Biochemist: The target is a GrpB family protein from the Terrabacteria group: MPGLAAKPVIDIQISVASLEATDAFLGPLTDMGLVYRADNPERTKRYFREPPGQRRTHVHVRQLGSFSQQFPLLFRDYLRCHLSAANEYAAAKRHCAAKFRNDRPGYVQAKDAFVWDIIRRADAWAQHTGWTPGPSDA

The starting nanobody is: QVQLVESGGGLVRTGGSLRLSCAASGSTSGLYMFKWYRQAPGLQREWIATIFRDGSAFYASSVEGRFTGSRENEETVYLYLNNLEPEDTAVYYCEVFNRATGDTYWGQGTQVTVSS

Structure prediction before any mutation:
């Protein structure tokens, strides 16, 4: 019960047209006091942190349309809009948890198959409907 | 390429039973899991059962306890429909996922009609 009350991290996602056009976001973000983490090894995003002593804030800048920006949002949005798929995914997780209770690697392997299946269907849905990521989370 | 053919649908009275089959042909190596879906007129397609390569299966709550899936071999699965109700009236579709290629294939469907 008390562990859920741990200090929250502010987690902000910003989508930009190009990570190579740094003028569009680097200056504005640093002018707000955010600290660019150029040492971050993940090249599919740019990462900024709060100034020293400020509330812990993680700012992720991702290129619009990239897999890194799209995958978690697409997965979430697809399941929110497709009750049957959400029920299927939940049932699959319960079945695999029971079947592989003492076999962590087996569980992971089986679960990855369901996740892959869901994201492939979500991608087809996105192409059909014209889905795009929503605005950046606040 | 994989082709799926469903069969075994038909007209049955409430309380009756049917056995549906789904047979895959073509380039069938890598088929990992078969699924059954159904679609009643005017409704969205509903997932109802998944059958793994090893023959184990799990079901949507709407059919659990009444429907049983089984796998005869790498290319053929069955769905046993028991204690059928008018609400089970639908076109039943088979889908298979090929883990090696990431592709899915659908059959044309087989009609199940449950009369009062």
């Amino acid at each position: 019960m008390p562990g859920l009350a741990a200090k929250p991290v502010i987690d902000i996602q910003i989508s930009v047209a190009s990570l190579e056009a740094t003028d569009a976001f680097l200056g504005p973000l640093t002018d707000m006091g955010l600290v660019y983490r150029a040492d971050n090894p993940e090249r599919t995003k740019r990462y900024f942190r709060e100034p020293p002593g400020q509330r812990r804030t993680h700012v992720h800048v991702r290129q619009l349309g990239s897999f890194s920006q799209q995958f978690p949002l697409l997965f979430r949005d697809y399941l929110r809009c497709h009750l049957s798929a959400a029920n299927e995914y939940a049932a699959a997780k319960r079945h695999c948890a029971a079947k592989f209770r003492n076999d962590r690697p087996g569980y992971v392997q089986a679960k990855d198959a369901f996740v892959w299946d869901i994201i492939r269907r979500a991608d087809a849905w996105a192409q059909h409907t014209g889905w795009t990521p929503g605005p950046s989370d606040a | 390429q994989v082709q799926l053919v469903e069969s075994g649908g038909g007209l049955v009275r409430t309380g009756g039973s049917l056995r549906l089959s789904c047979a895959a042909s073509g380039s069938t190596s890598g088929l990992y899991m078969f699924k059954w879906y159904r679609q009643a007129p005017g409704l969205q397609r509903e997932w109802i059962a998944t059958i793994f390569r090893d023959g184990s299966a799990f079901y949507a709550s709407s059919v659990e306890g009444r429907f049983t899936g089984s796998r005869e071999n790498e290319e053929t699965v069955y769905l046993y429909l028991n204690n059928l109700e008018p609400e089970d009236t639908a076109v039943y579709y088979c889908e298979v996922f090929n883990r090696a290629t990431g592709d899915t294939y659908w059959g044309q469907g087989t009609q199940v009609t449950v009369s009062s």

Structural biologist: All structures and binding effects here are computed rather than measured, so they may be mistaken.

Biochemist: Numbering each chain sequentially, what happens with the nanobody's Tyr32 to Glu in CDR1 plus Thr104 to Gly in CDR3?

Structural biologist: The mutant is predicted to improve binding and becomes the incumbent. Position 32 still rests against target Ala113, while Gly104 largely gives up threonine's contact with target Arg120. Elsewhere, binder Arg99 gains a salt bridge to target Asp112. That may help, but neither mutation can take sole credit.

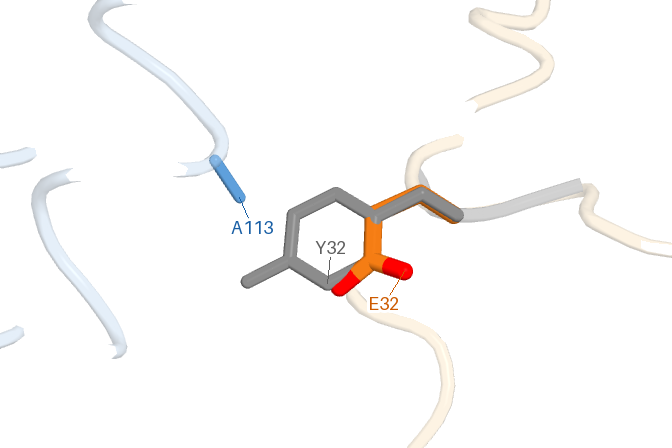
Tyr32 to Glu near target Ala113, with the old binder overlaid on the new pose, the old side chain gray, the new orange and target residues blue. Throughout, dashed lines are the polar contacts of just the one model drawn; the text follows the consensus of the predictions, so the two can differ.

Biochemist: What about Arg99 to Gln in CDR3?

Structural biologist: Predicted affinity decreases. Glutamine still lies against target Ala113, but being neutral, it cannot keep the salt bridge to Asp112. Binder Phe97 also loses touch with target Trp116. The charge pair seems useful in this setting, and Arg99 stays.

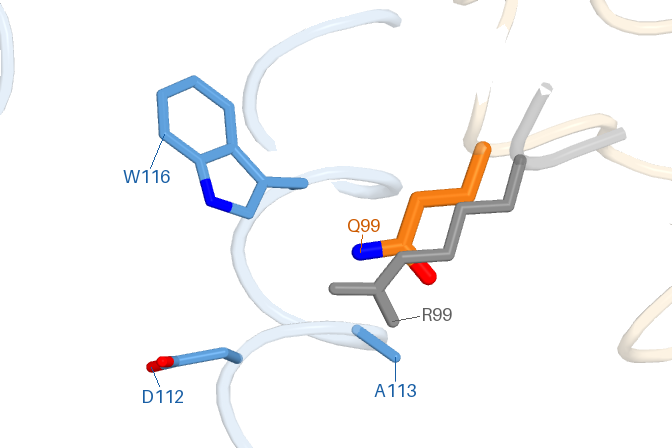
Arg99 to Gln, with target Asp112, Ala113 and Trp116.

Biochemist: And Phe97 to Tyr, in the same loop?

Structural biologist: It ranks about the same, so Phe97 remains. Tyrosine keeps the ring's contacts with target Asp117 and Arg120 but loses Trp116. The extra hydroxyl appears tolerated without adding anything.

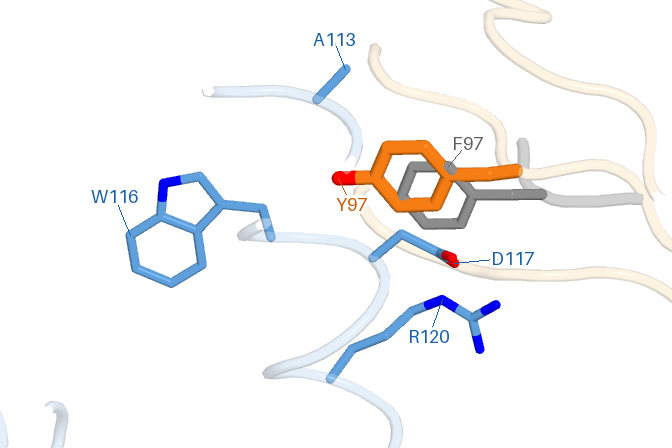
Phe97 to Tyr, with target Ala113, Trp116, Asp117 and Arg120.

Biochemist: How does Phe58 to Leu in CDR2 fare alongside Arg99 to Leu?

Structural biologist: It ranks far worse, and no reliable binding arrangement emerges. In the incumbent, Phe58 covers target Ala91, Ala92 and His95, where small alanines leave room for a broad ring. Leucine there offers less surface, and leucine at 99 cannot pair with target Asp112. Either loss could contribute.

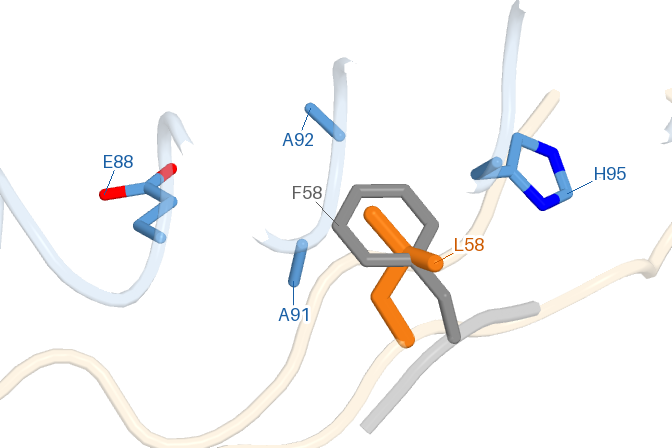
Phe58 to Leu, with target Glu88, Ala91, Ala92 and His95.

Biochemist: Suppose Lys35 goes to Tyr in CDR1, and Phe97 to Glu.

Structural biologist: Predicted affinity falls sharply, and the nanobody cannot be placed with confidence. Lys35 normally bridges two target acids, Glu88 and Asp117, which tyrosine cannot do. Glutamate at 97 would also put negative charge where the ring meets Asp117. Both are plausible causes.

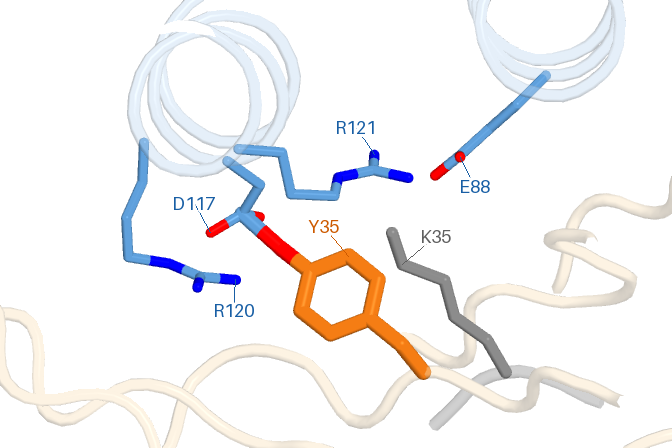
Lys35 to Tyr, with target Glu88, Asp117, Arg120 and Arg121.

Biochemist: What comes of Glu32 to Gly with Ser56 to Thr in CDR2?

Structural biologist: This mutant is far inferior by the score, and its placement is uncertain. Glycine removes the side chain that meets target Ala113. Threonine adds a methyl where serine hydrogen-bonds to target His95 and Lys99. A looser CDR1 or a crowded CDR2 is conceivable, but those contacts hardly explain so large a drop.

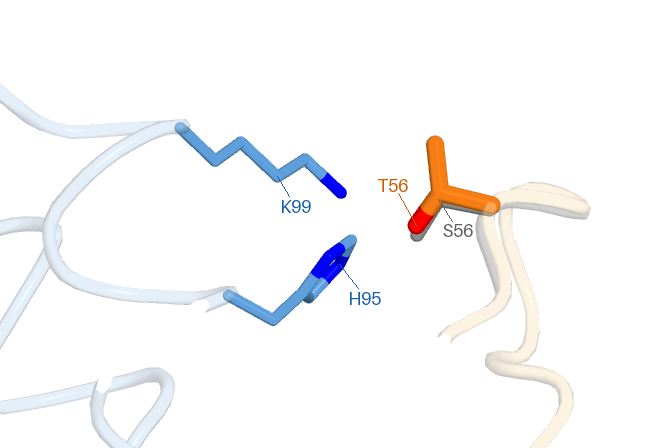
Ser56 to Thr near target His95 and Lys99, with the mutant laid onto the earlier pose.

Biochemist: How about Gly102 to Ile in CDR3?

Structural biologist: Predicted affinity increases, and this is the new incumbent. Glycine only grazes target Arg120, whereas isoleucine packs against both Arg120 and Trp116. A hydrophobic side chain probably suits the tryptophan ring and the carbon stretch of the arginine. As the only mutation, it earns the credit.

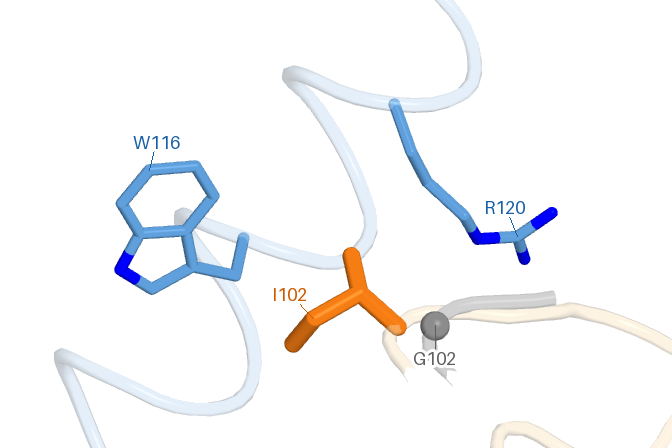
Gly102 to Ile, with target Trp116 and Arg120.

Biochemist: Then Phe97 to Arg together with Ile102 to Leu?

Structural biologist: That pair is predicted to impair binding severely. Arg97 gains a salt bridge to target Asp117, but it sits near the like-charged Arg120 and gives up the ring's packing. Leu102 keeps Arg120 yet misses Trp116, and binder Glu95 loses its salt bridge to Arg120. The new charge pair apparently cannot repay all that.

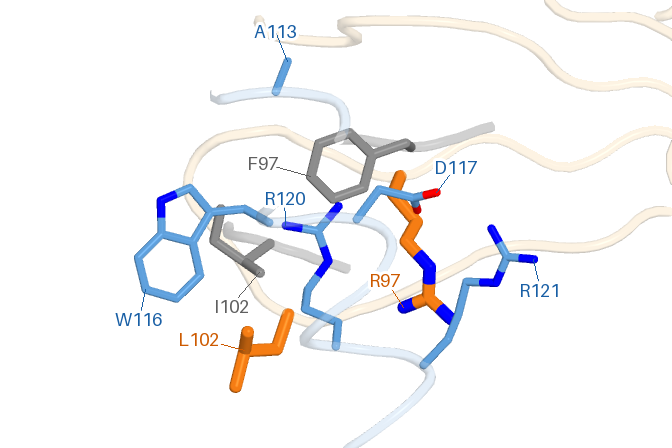
Phe97 to Arg and Ile102 to Leu, with target Trp116, Asp117 and Arg120 among the residues drawn.

Biochemist: What of Met33 to His in CDR1, with Ile102 to Ser?

Structural biologist: It ranks worse. Histidine keeps methionine's packing on target Phe114 and Asp117 and adds a hydrogen bond to Asp117. Small, polar serine, however, loses target Trp116 and scarcely reaches Arg120. Given what isoleucine adds over glycine, I suspect position 102, though the mutations aren't separated.

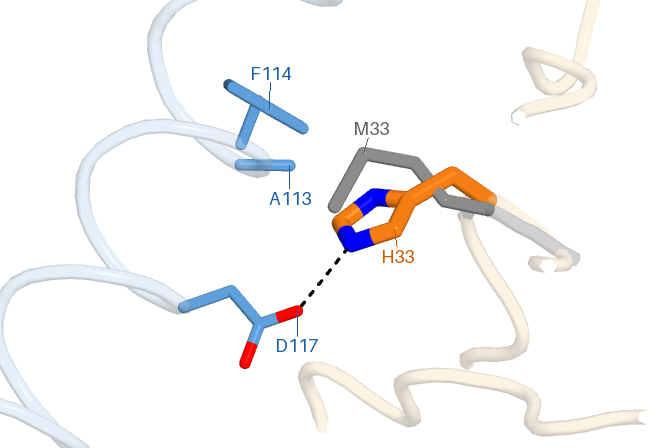
Met33 to His near target Ala113, Phe114 and Asp117, with the old binder laid onto the new pose.

Biochemist: And Ser56 to Tyr combined with Gly104 to Trp?

Structural biologist: Predicted affinity drops steeply. Tyr56 leans on target His95 but forfeits serine's hydrogen bonds to His95 and Lys99. Trp104 reaches target Trp116 and Arg120, yet the nanobody shifts, breaking the bridge from its Lys35 to Glu88 and the backbone hydrogen bond from its Trp47 to Ser84. The added bulk may push it away from these anchors.

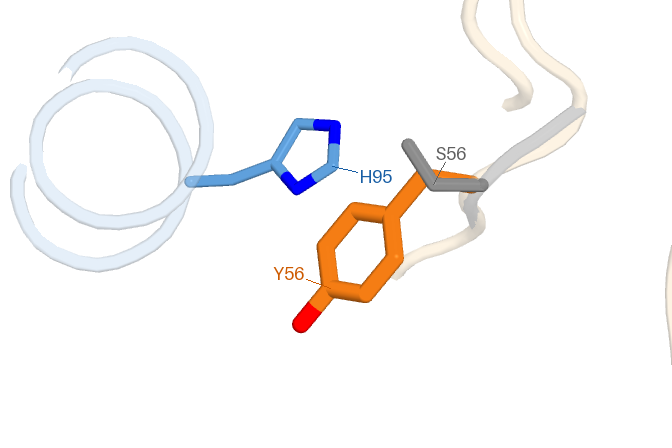
Ser56 to Tyr beside target His95, with the old binder laid onto the new pose.

Biochemist: Where do Phe97 to Asp and Arg99 to Lys leave us?

Structural biologist: The mutant ranks much worse. Short, charged aspartate abandons the ring's packing on target Trp116 and Asp117 and only brushes Arg120. Lysine preserves the positive charge at 99 but finds no lasting partner, so charge alone doesn't secure the bridge to target Asp112 here.

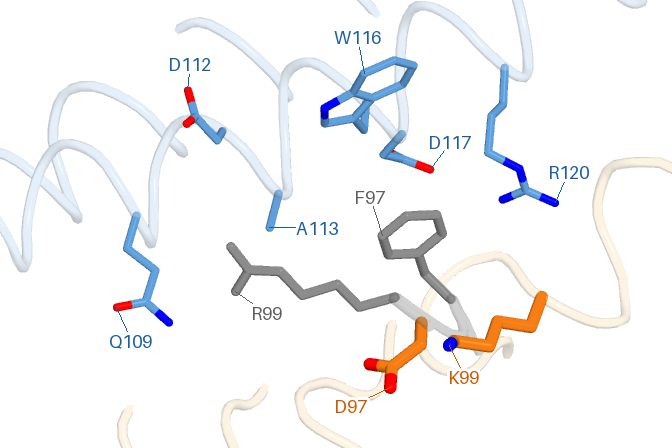
Phe97 to Asp and Arg99 to Lys, with target Asp112, Trp116, Asp117 and Arg120 among the residues drawn.

Biochemist: What about Met33 to Tyr, plus Phe52 to Leu in CDR2?

Structural biologist: This one is superior by the score, and both mutations carry forward. Tyr33 retains target Phe114 and Asp117 while adding a hydrogen bond to Asp117. Leu52 stays on target His95 and trades Cys96 for Phe114, although binder Ser56 loses its bond to target Lys99. The new hydrogen bond, a better fit around Phe114, or both could account for the gain.

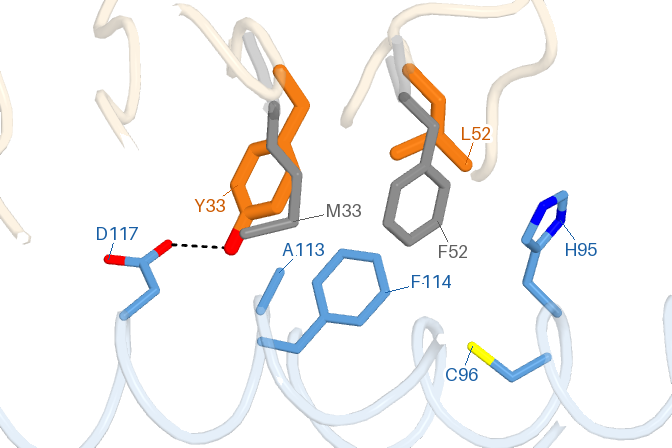
Met33 to Tyr and Phe52 to Leu, with target His95, Cys96, Ala113, Phe114 and Asp117.

Biochemist: Does Ala57 to Pro in CDR2 change anything?

Structural biologist: Predicted affinity is essentially unchanged, so alanine stays. It only skims target His95, and proline makes no consistent contact. This position seems to contribute little.

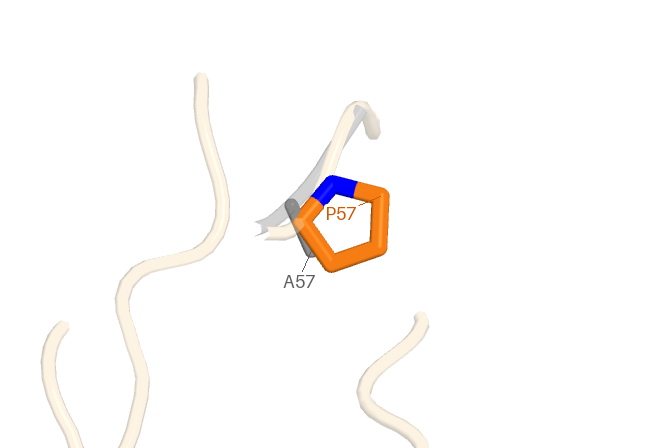
Ala57 to Pro, with no target residue near enough to draw.

Biochemist: And Gly104 to Asp?

Structural biologist: It is predicted to impair binding. One might expect a salt bridge with target Arg120, but aspartate, like glycine, is only at its fringe. Binder Tyr33 meanwhile loses target Phe114. Perhaps the loop benefits from glycine's flexibility, as the local contacts explain little.

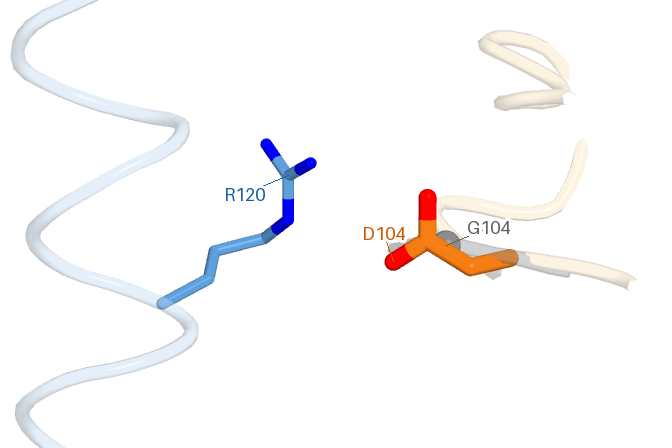
Gly104 to Asp, with target Arg120.

Biochemist: How does Glu32 to Tyr do with Arg99 to Gln?

Structural biologist: The two rank about level with the incumbent, which stays. Gln99 again keeps target Ala113 and loses the bridge to Asp112, while Tyr32 packs on Ala113, which glutamate now hardly reaches. That packing may offset the loss, or the bridge may matter less in this background.

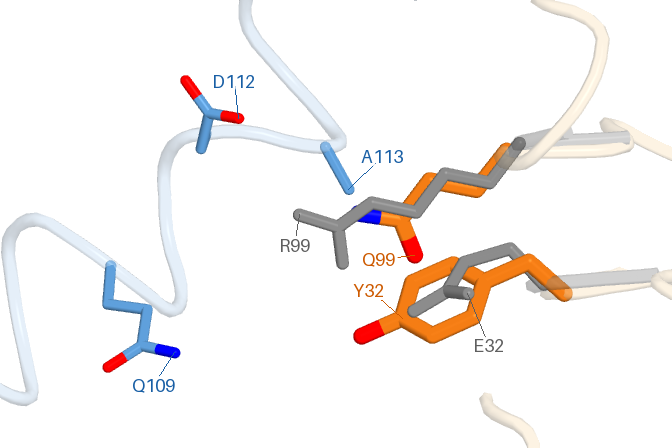
Arg99 to Gln and Glu32 to Tyr, with target Gln109, Asp112 and Ala113.

Biochemist: What happens with Tyr33 to Ile and Lys35 to Gln?

Structural biologist: The mutant is far inferior by the score, with no trustworthy model of the complex. Isoleucine cannot supply tyrosine's hydrogen bond to target Asp117, and neutral glutamine cannot form salt bridges with Glu88 and Asp117. Two neighboring polar anchors go at once.

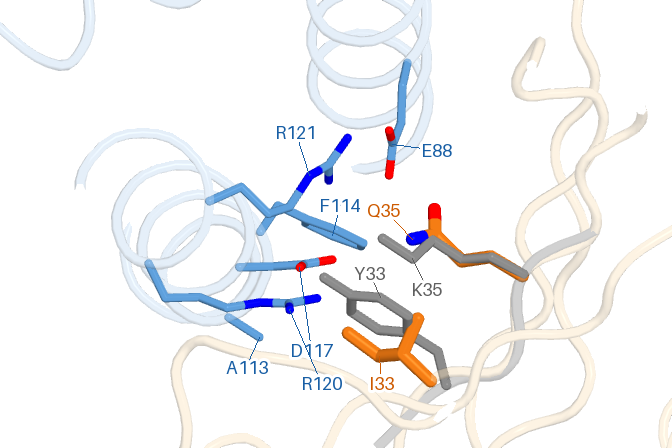
Lys35 to Gln and Tyr33 to Ile, laid onto the earlier pose, with target Glu88, Phe114 and Asp117 among the residues drawn.

Biochemist: And Lys35 to Asp alone?

Structural biologist: Predicted affinity decreases drastically, again without a dependable placement. Lysine sits near target Arg120 and Arg121, so an acid might look attractive, but it would replace the bridges to Glu88 and Asp117 with likely repulsion. Those acids appear to dominate, consistent with both other mutants at 35.

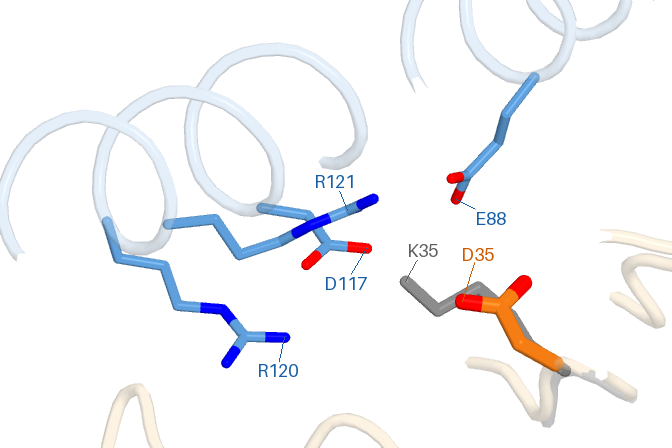
Lys35 to Asp, laid onto the earlier pose, with target Glu88, Asp117, Arg120 and Arg121.

Biochemist: What does Ser56 to Tyr do by itself?

Structural biologist: It ranks worse. The ring packs on target His95 in place of serine's hydrogen bond, which suggests that a small polar group fits better here.

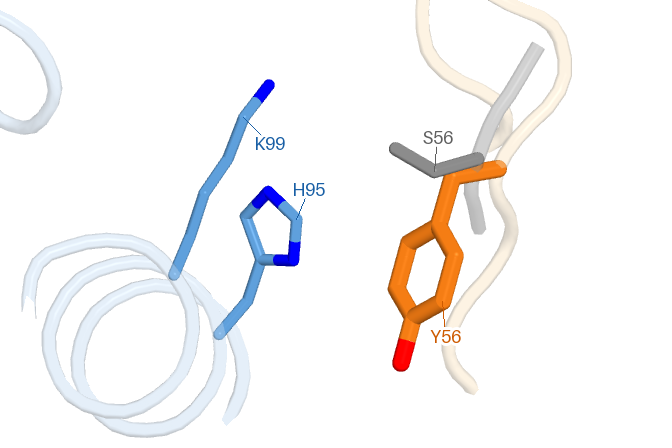
Ser56 to Tyr, with target His95 and Lys99.

Biochemist: Which design comes out on top?

Structural biologist: The incumbent carrying Tyr32 to Glu, Met33 to Tyr, Phe52 to Leu, Gly102 to Ile and Thr104 to Gly. It ranks far better than the start, with a confidently predicted interface.

Its sequence is: QVQLVESGGGLVRTGGSLRLSCAASGSTSGLEYFKWYRQAPGLQREWIATILRDGSAFYASSVEGRFTGSRENEETVYLYLNNLEPEDTAVYYCEVFNRATIDGYWGQGTQVTVSS

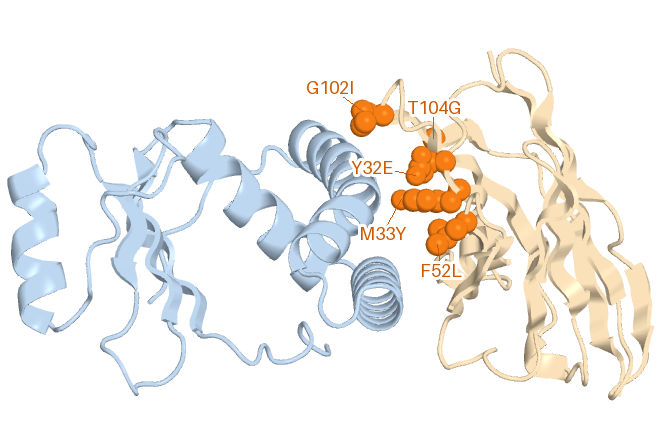
The final complex, with the target pale blue, the binder pale orange and side chains that differ from the start as orange spheres.

Biochemist: So what does this target want from a binder?

Structural biologist: On its helical face, the predictions favor a positive charge, binder Lys35, between target Glu88 and Asp117. Around it they favor hydrophobic packing: binder Phe58 over Ala91 and Ala92, Leu52 against His95 and Phe114, an aromatic ring at 97 across Asp117 and Arg120, and Ile102 on Trp116 and Arg120. Binder Tyr33 combines packing on Phe114 with a hydrogen bond to Asp117, though its benefit is only seen together with Leu52.

The favored design also pairs binder Asp54 with target Lys99, binder Glu95 with target Arg120, and binder Arg99 with target Asp112, the last seemingly replaceable in one background. Framework Trp47 meets target Ser84, Asn87, Glu88 and Ala91.

The predictions favor staying small at 56 and 104, with serine and glycine. They argue against removing or reversing the charge at 35 and, on the evidence of paired mutations, against putting a charge at 97 or shrinking 102.